Nanobody design against a cytoplasmic protein from Rhodosorus marinus

Target sequence: MVGVVITIRLIRDFEYRNVKLMVMRDVDLSCSGAELKANILKRIAEESVFVTLRRSDLNTLKIHQLSAHQYKDQNLVVNLDRDDWVIEDSDRLEDKGVSAEAEISFYNNDAYWSFKQNPVVKW

Starting nanobody, numbered sequentially along its chain: QVQLQESGGGLVQPGGSLRLSCAASGTSDRLYLMGWYRQAPGKERELVASIWIDGDAFYAESVEGRFTISRDNVKNTLYLQMNSLKPEDTAMYYCRDLVRSSWGQGTQVTVSS

Backbone model:
Amino acid sequence: MVGVVITIRLIRDFEYRNVKLMVMRDVDLSCSGAELKANILKRIAEESVFVTLRRSDLNTLKIHQLSAHQYKDQNLVVNLDRDDWVIEDSDRLEDKGVSAEAEISFYNNDAYWSFKQNPVVKW
Amino acid sequence: QVQLQESGGGLVQPGGSLRLSCAASGTSDRLYLMGWYRQAPGKERELVASIWIDGDAFYAESVEGRFTISRDNVKNTLYLQMNSLKPEDTAMYYCRDLVRSSWGQGTQVTVSS
């Protein structure tokens, strides 16, 4: 299978919607969630544009959009309705339904659950 | 569940060297990204160096040129060679699996004149 392009939504905080986008090219959809996390963390460490994320404990991958043709709630940076869309370390991306031009959120799980209890955006 | 055990800490004079080791066990999965953190008293834990499974490494500015991170993928062991040690390097040093967010118990490094 040839690699695809996906977009990672790096969420620094949910209330102020501090999100940076990272385009991942040539992604092998048979790779695991653990491998994807490692690649994302490597780019955060290497690329200066992501320096503000280096002290964030980003630890959880969750599908935001499975492919380019889906619409999503534009007021939220993460899908609150589909907790079954979390990608676990051992999951293969393709088994979770990820395809070309999918969007995947990467965030801190404790912050996510805190936000979900009172999902009021401040900005 | 990955288990991480640090060793190699101790007391050393300024300008000296130490080599830290971290043995990882309890997992059959590949350890894609490992790192060393440190925490001085009253300060936040900070990343010192990290290393990807292929050997690419990243260093904090405060240690670049003095510290070398390395790994042995056969033994699942992470190393930190610390040269030209300064009193400000005094801290508890922790090994971490950055993907699983697992921590070791730490090993103390004290640099004292």
């Amino acid at each position: 299978m040839v690699g695809v392009v996906i977009t990672i939504r790096l969420i620094r905080d949910f209330e102020y919607r501090n999100v940076k986008l990272m385009v991942m090219r040539d992604v092998d959809l048979s790779c695991s969630g653990a491998e994807l996390k490692a690649n994302i963390l490597k780019r955060i460490a290497e690329e200066s544009v992501f320096v503000t994320l280096r002290r964030s404990d980003l630890n959880t991958l969750k599908i935001h959009q499975l492919s380019a043709h889906q619409y999503k709630d534009q007021n939220l940076v993460v899908n609150l309705d589909r907790d079954d869309w979390v990608i676990e370390d051992s999951d293969r991306l393709e088994d979770k339904g990820v395809s070309a031009e999918a969007e995947i959120s990467f965030y801190n799980n404790d912050a996510y659950w805190s936000f979900k209890q009172n999902p009021v955006v401040k900005w | 569940q990955v288990q991480l055990q640090e060793s190699g800490g101790g007391l050393v004079q300024p300008g000296g060297s130490l080599r830290l080791s971290c043995a990882a066990s309890g997992t059959s999965d590949r350890l894609y990204l490992m790192g060393w953190y440190r925490q001085a008293p009253g300060k936040e834990r900070e990343l010192v160096a990290s290393i990807w499974i292929d050997g690419d490494a990243f260093y904090a500015e405060s240690v670049e040129g003095r510290f070398t991170i390395s790994r042995d993928n056969v033994k699942n062991t992470l190393y930190l060679q610390m040269n030209s040690l300064k009193p400000e390097d005094t801290a508890m040093y922790y090994c971490r699996d950055l993907v699983r967010s697992s921590w070791g118990q730490g090993t103390q490094v004290t640099v004292s004149s």

All structures and effects described here are a model's predictions, plausible but untested by experiment.

Trial 1. The starting binder, the first incumbent, has no reliable placement on the target, so its contacts are unknown. What does the CDR3 substitution R96M do? Result: It is predicted to be damaging. Methionine removes a positive charge, but the variant cannot be placed either, leaving the cause open.

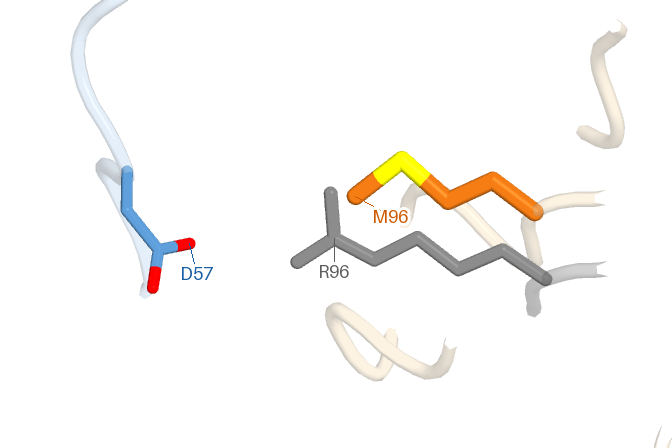
R96M is shown with target D57, the old side chain gray, the new one orange and the target blue. Each close-up shows one of several predicted models, with close polar atoms joined by dashes; the discussion ignores those that don't recur across predictions.

Trial 2. Binder D56, in CDR2, has no known partner. What happens when D56N turns its acid into a neutral amide? Result: The substitution is predicted to be damaging. The binding position stays uncertain, so no contact explains why.

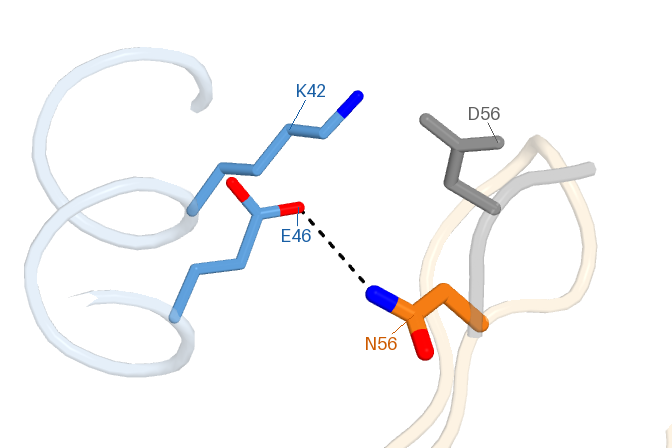
D56N is shown with target K42 and E46.

Trial 3. The contacts of binder Y32, in CDR1, are also unknown. How does Y32M, a flexible chain in place of a ring, fare? Result: This too is predicted to be damaging, with no dependable structure to interpret. The starting design remains the incumbent.

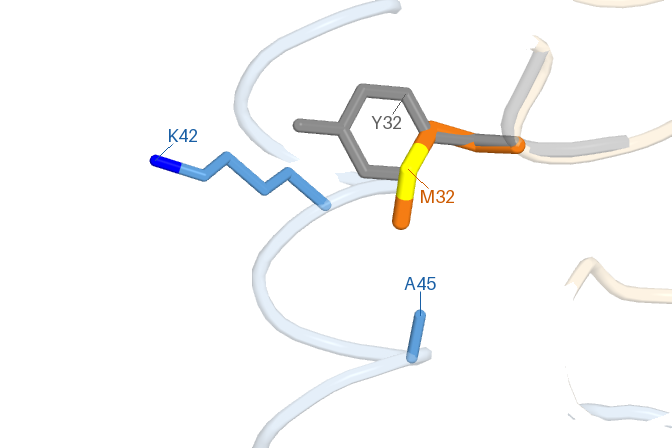
Y32M appears with target K42 and A45, the old binder overlaid on the new pose.

Trial 4. Binder M34 in CDR1 and D56 in CDR2 have no assigned contacts. What follows from M34L/D56T? Result: The pair is predicted to be advantageous and is carried forward. The binder now takes a defined position, with T56 against target K42, while L34 makes no lasting contact. Threonine may supply useful packing and leucine may help the fold, but their effects cannot be separated.

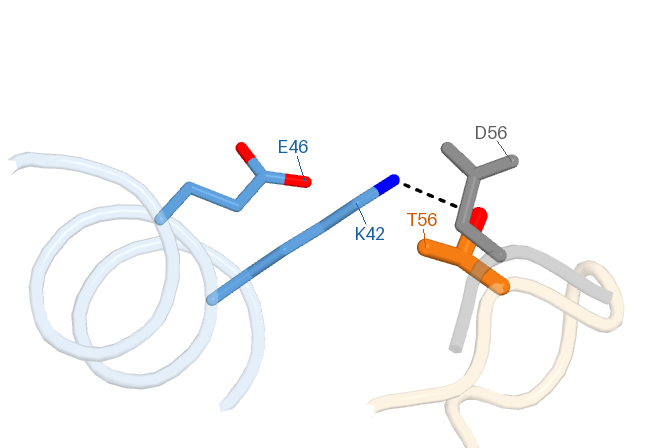
D56T is shown with target K42 and E46.

Trial 5. In CDR2, binder W52 lies against the target's helical residues A38, K42 and A45, and hydrogen-bonds to the A38 backbone. What does W52F do? Result: Predicted to be advantageous, it joins the incumbent. F52 still meets target A38 and K42, but gives up A45 and the hydrogen bond. The smaller ring may sit more comfortably against the helix.

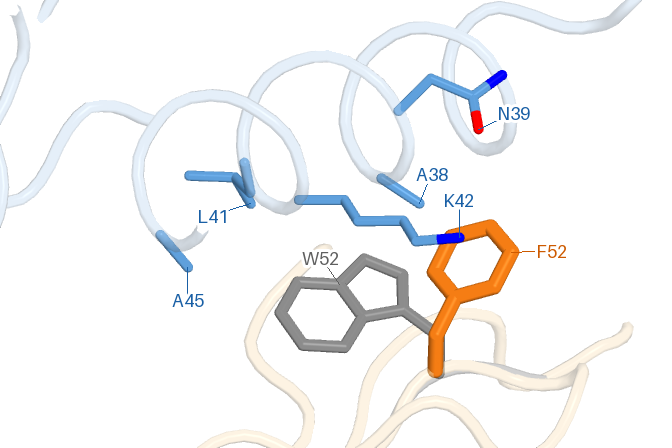
W52F is shown with target A38, N39, L41, K42 and A45.

Trial 6. Binder F58, also in CDR2, rests on target K42, A45 and E46. How does the larger ring of F58W fare? Result: It is predicted to be damaging. W58 keeps target A45 and E46 and hydrogen-bonds to the A45 backbone, but loses K42, while binder L33 picks up target A38. The bulkier ring may shift the fit at a cost these gains do not cover.

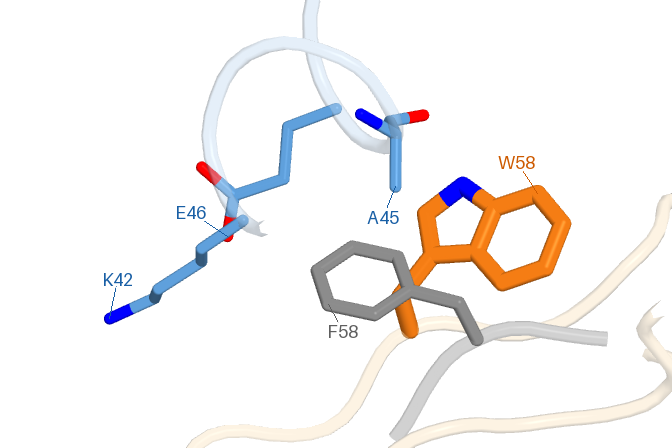
F58W is shown with target K42, A45 and E46.

Trial 7. Binder L33, in CDR1, touches target L41, while the binder's F52 and F58 together cover target A38, K42, A45 and E46. What comes of L33Y/F52I/F58D? Result: The set is predicted to be severely damaging, and the binder loses its defined position. Removing two rings and adding an acid near target E46 could be responsible, as could crowding by tyrosine.

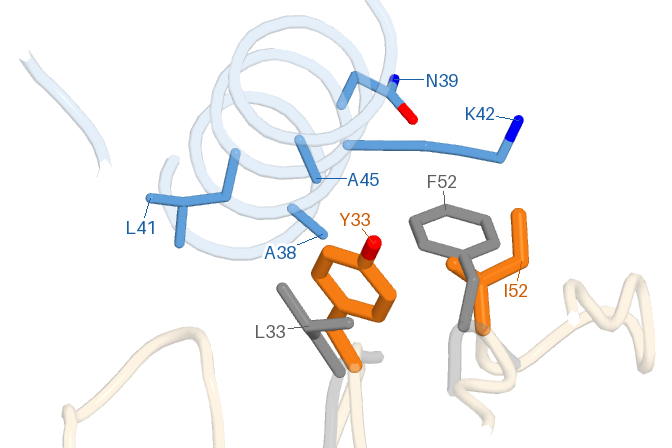
L33Y/F52I is shown with target A38, N39, L41, K42 and A45.

Trial 8. Binder Y32 covers target A34, E35 and A38, at the opposite end of the helical face from binder F58 on target K42, A45 and E46. What does Y32N/F58L do? Result: It is predicted to be highly damaging, with no reliable placement. Shrinking both side chains, one to a small polar amide, probably removes too much nonpolar surface.

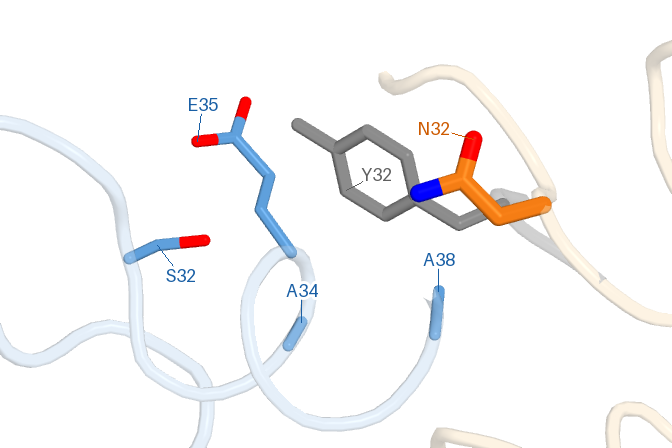
Y32N is shown with target S32, A34, E35 and A38.

Trial 9. Binder R96 forms a salt bridge with D57 in a target loop. What is the effect of R96Y? Result: The substitution is predicted to be damaging. Y96 only grazes target D57, although binder F52 gains contact with target L41. The likely cost is the charge pair, which neutral tyrosine cannot reproduce.

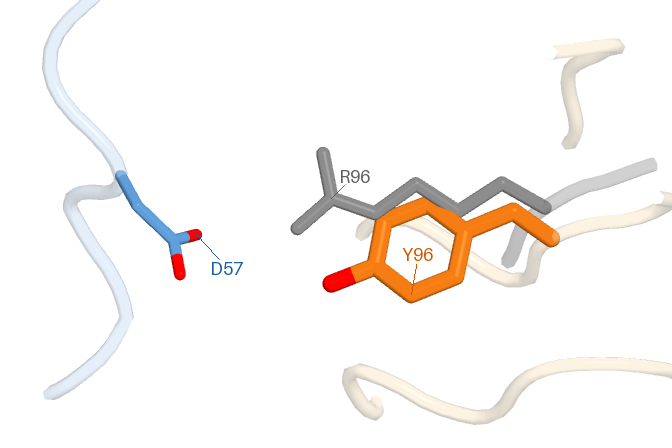
R96Y is shown with target D57.

Trial 10. Binder L33 meets target L41. In CDR3, V99 nestles against target A34, K37 and A38, and R100 brushes target A34 and D89. How does the chemically conservative L33I/V99L/R100K fare? Result: Together the three are predicted to be severely damaging. I33 keeps target L41 and adds A38, L99 loses A38, and K100 forms a salt bridge with target D89. These contacts do not explain so large a setback, though altered side-chain branching may disturb a close fit.

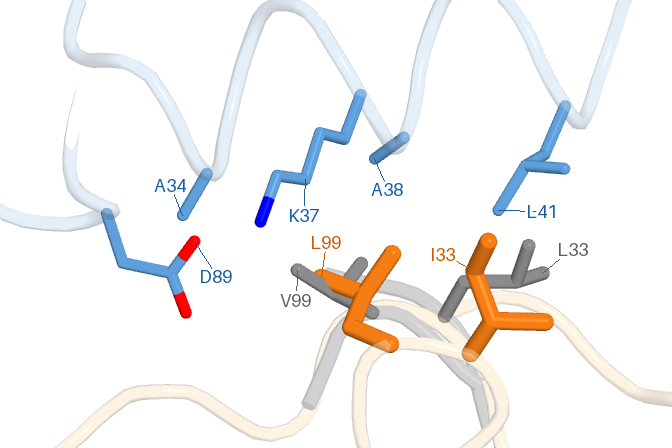
L33I/V99L is shown with target A34, K37, A38, L41 and D89.

Trial 11. Binder F58 spans target K42, A45 and E46, and binder V99 meets target A34, K37 and A38. What happens with F58H/V99P? Result: The pair is predicted to be damaging. H58 retains only target A45, whereas P99 keeps valine's partners. Binder Y32 gains a hydrogen bond to target E35 but leaves A34, and binder L33 reaches target A38. Reduced packing by the polar histidine may matter, as may proline's constraint on the backbone.

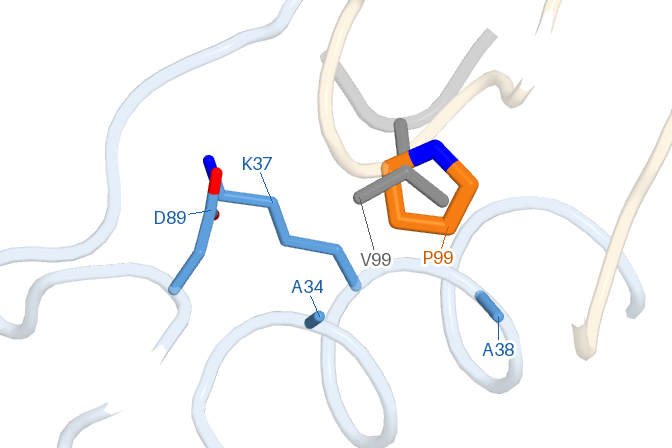
V99P is shown with target A34, K37, A38 and D89.

Trial 12. What does F58M/R96N do, replacing both the binder's ring on target K42, A45 and E46 and its charged partner for target D57? Result: It is predicted to be highly damaging. M58 touches only target A45, and N96 finds no consistent partner. The losses of packing and of the salt bridge probably add up.

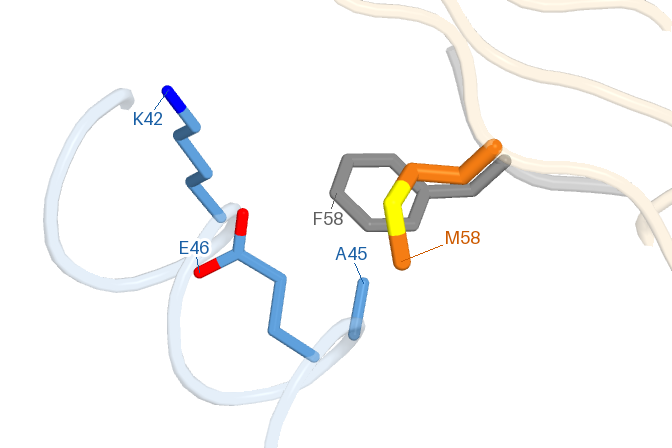
F58M is shown with target K42, A45 and E46.

Trial 13. Binder F52 lies on target A38 and K42, beside binder F58 on target K42, A45 and E46. What follows from F52Y/F58W? Result: The pair is predicted to be tolerated, about level with the incumbent, which stays. Y52 keeps phenylalanine's partners and adds packing and a hydrogen bond with target N39, while W58 behaves as in trial 6. Since F58W alone is damaging, tyrosine appears to compensate, perhaps through its hydroxyl.

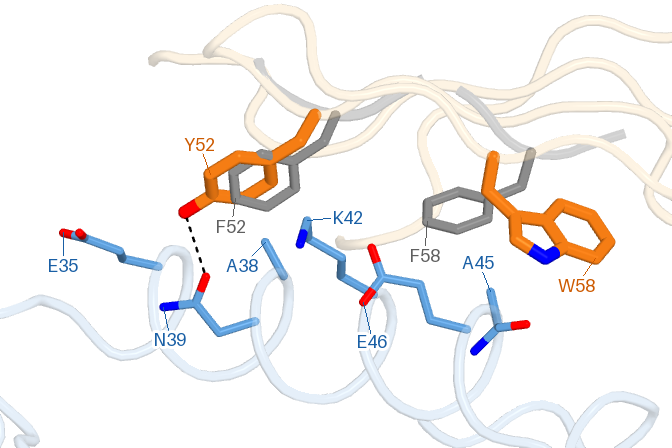
F52Y/F58W is shown with target E35, A38, N39, K42, A45 and E46.

Trial 14. Binder Y32 and V99 together cover target A34, E35, K37 and A38, and binder T56 touches target K42. How does Y32D/T56H/V99W fare? Result: This combination is predicted to be severely damaging, and no trustworthy arrangement emerges. Aspartate may repel target E35, and the two larger side chains may crowd the helix, but none is tested alone.

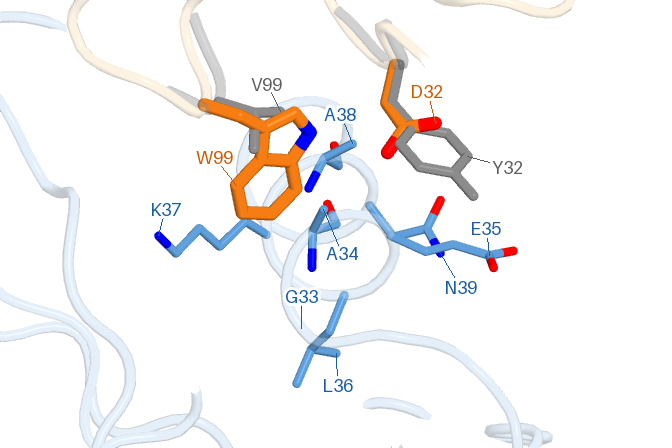
Y32D/V99W, overlaid on the earlier design's pose, appears with target G33 through N39.

Trial 15. Binder F58 rests on target K42, A45 and E46, V99 on target A34, K37 and A38, and R100 lightly on target A34 and D89. What does F58I/V99A/R100K do? Result: It is predicted to be highly damaging, leaving the binder without a clear position. The smaller isoleucine and alanine plausibly leave gaps at both ends of the helical face, and lysine's share is unknown.

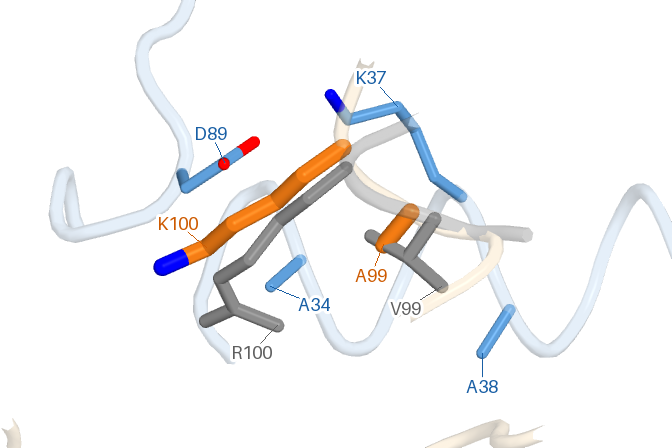
V99A/R100K is shown with target A34, K37, A38 and D89.

Trial 16. Binder L33 meets target L41, F58 covers target K42, A45 and E46, and R96 pairs with target D57. What comes of L33D/F58Y/R96H? Result: The set is predicted to be severely damaging, and its contacts cannot be assigned. An acid facing leucine and a mostly neutral histidine facing aspartate both seem unfavorable, so little can be concluded about F58Y itself.

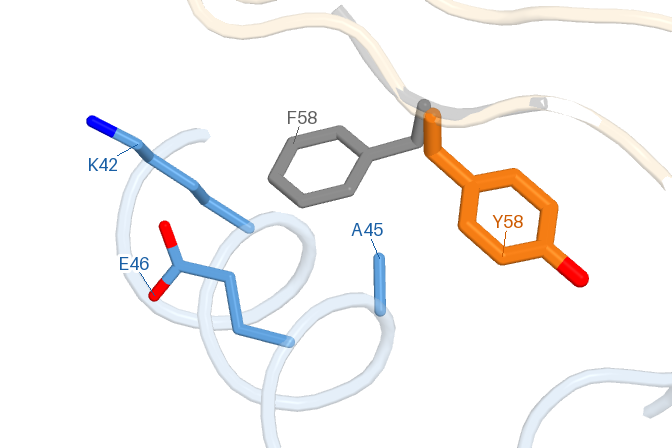
F58Y, overlaid on the earlier design's pose, appears with target K42, A45 and E46.

Trial 17. In the binder's CDR1, S28 has no stable partner and Y32 covers target A34, E35 and A38. In CDR3, L98 just reaches target L41. What is the effect of S28T/Y32L/L98I? Result: Predicted to be strongly advantageous, this variant becomes the incumbent. L32 keeps tyrosine's partners, T28 still has none, and I98 only skims target L41, so these contacts do not explain the gain. Leucine may fit the target's alanines more snugly, or the other substitutions may steady the loops, but the credit belongs to the set.

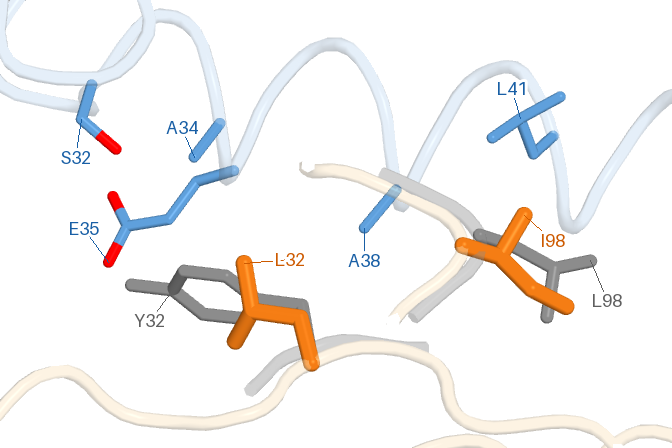
Y32L/L98I is shown with target S32, A34, E35, A38 and L41.

The best design is that of trial 17, which carries S28T/Y32L/M34L/W52F/D56T/L98I and is predicted to be far better than the start.

Final nanobody: QVQLQESGGGLVQPGGSLRLSCAASGTTDRLLLLGWYRQAPGKERELVASIFIDGTAFYAESVEGRFTISRDNVKNTLYLQMNSLKPEDTAMYYCRDIVRSSWGQGTQVTVSS

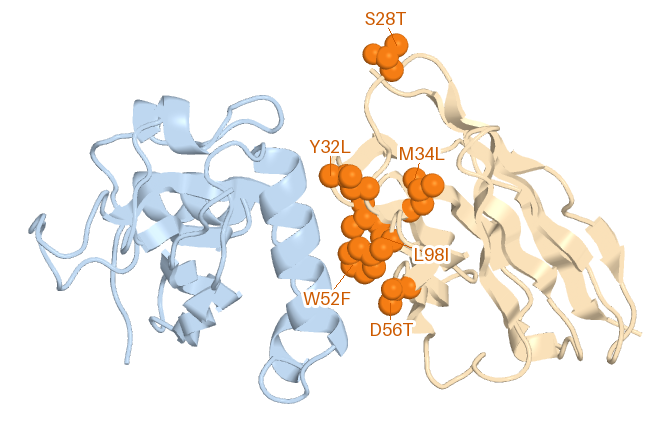
The final complex has the target in pale blue, the binder in pale orange and the side chains that differ from the start as orange spheres.

Against this target, the predictions favor closely fitted nonpolar side chains along a helical face rich in alanine. At one end, binder L32 and V99 share target A34 and A38, and in the middle binder L33 meets target L41. Farther along, aromatic rings are favored: in the final design, binder F52 lies on target L41 and K42, and binder F58 on target A45 and E46. The binder's small T56 also rests on target K42, a lysine whose long carbon chain offers a packing surface.

Complementary charges surround this patch. Binder R96 pairs with target D57, and every variant replacing it fares worse. The final model also has salt bridges from binder R30, framework E44 and D54 to target E35, R55 and K42 respectively, though no trial tests them.

The predictions argue against tryptophan at binder position 52 and against replacing F58, where only tryptophan accompanied by Y52 breaks even. Small polar or acidic residues at binder positions 32 and 33, and replacements for V99, also look unfavorable, although that evidence comes only from combined substitutions. An added hydrogen bond or salt bridge does not by itself ensure a better predicted design.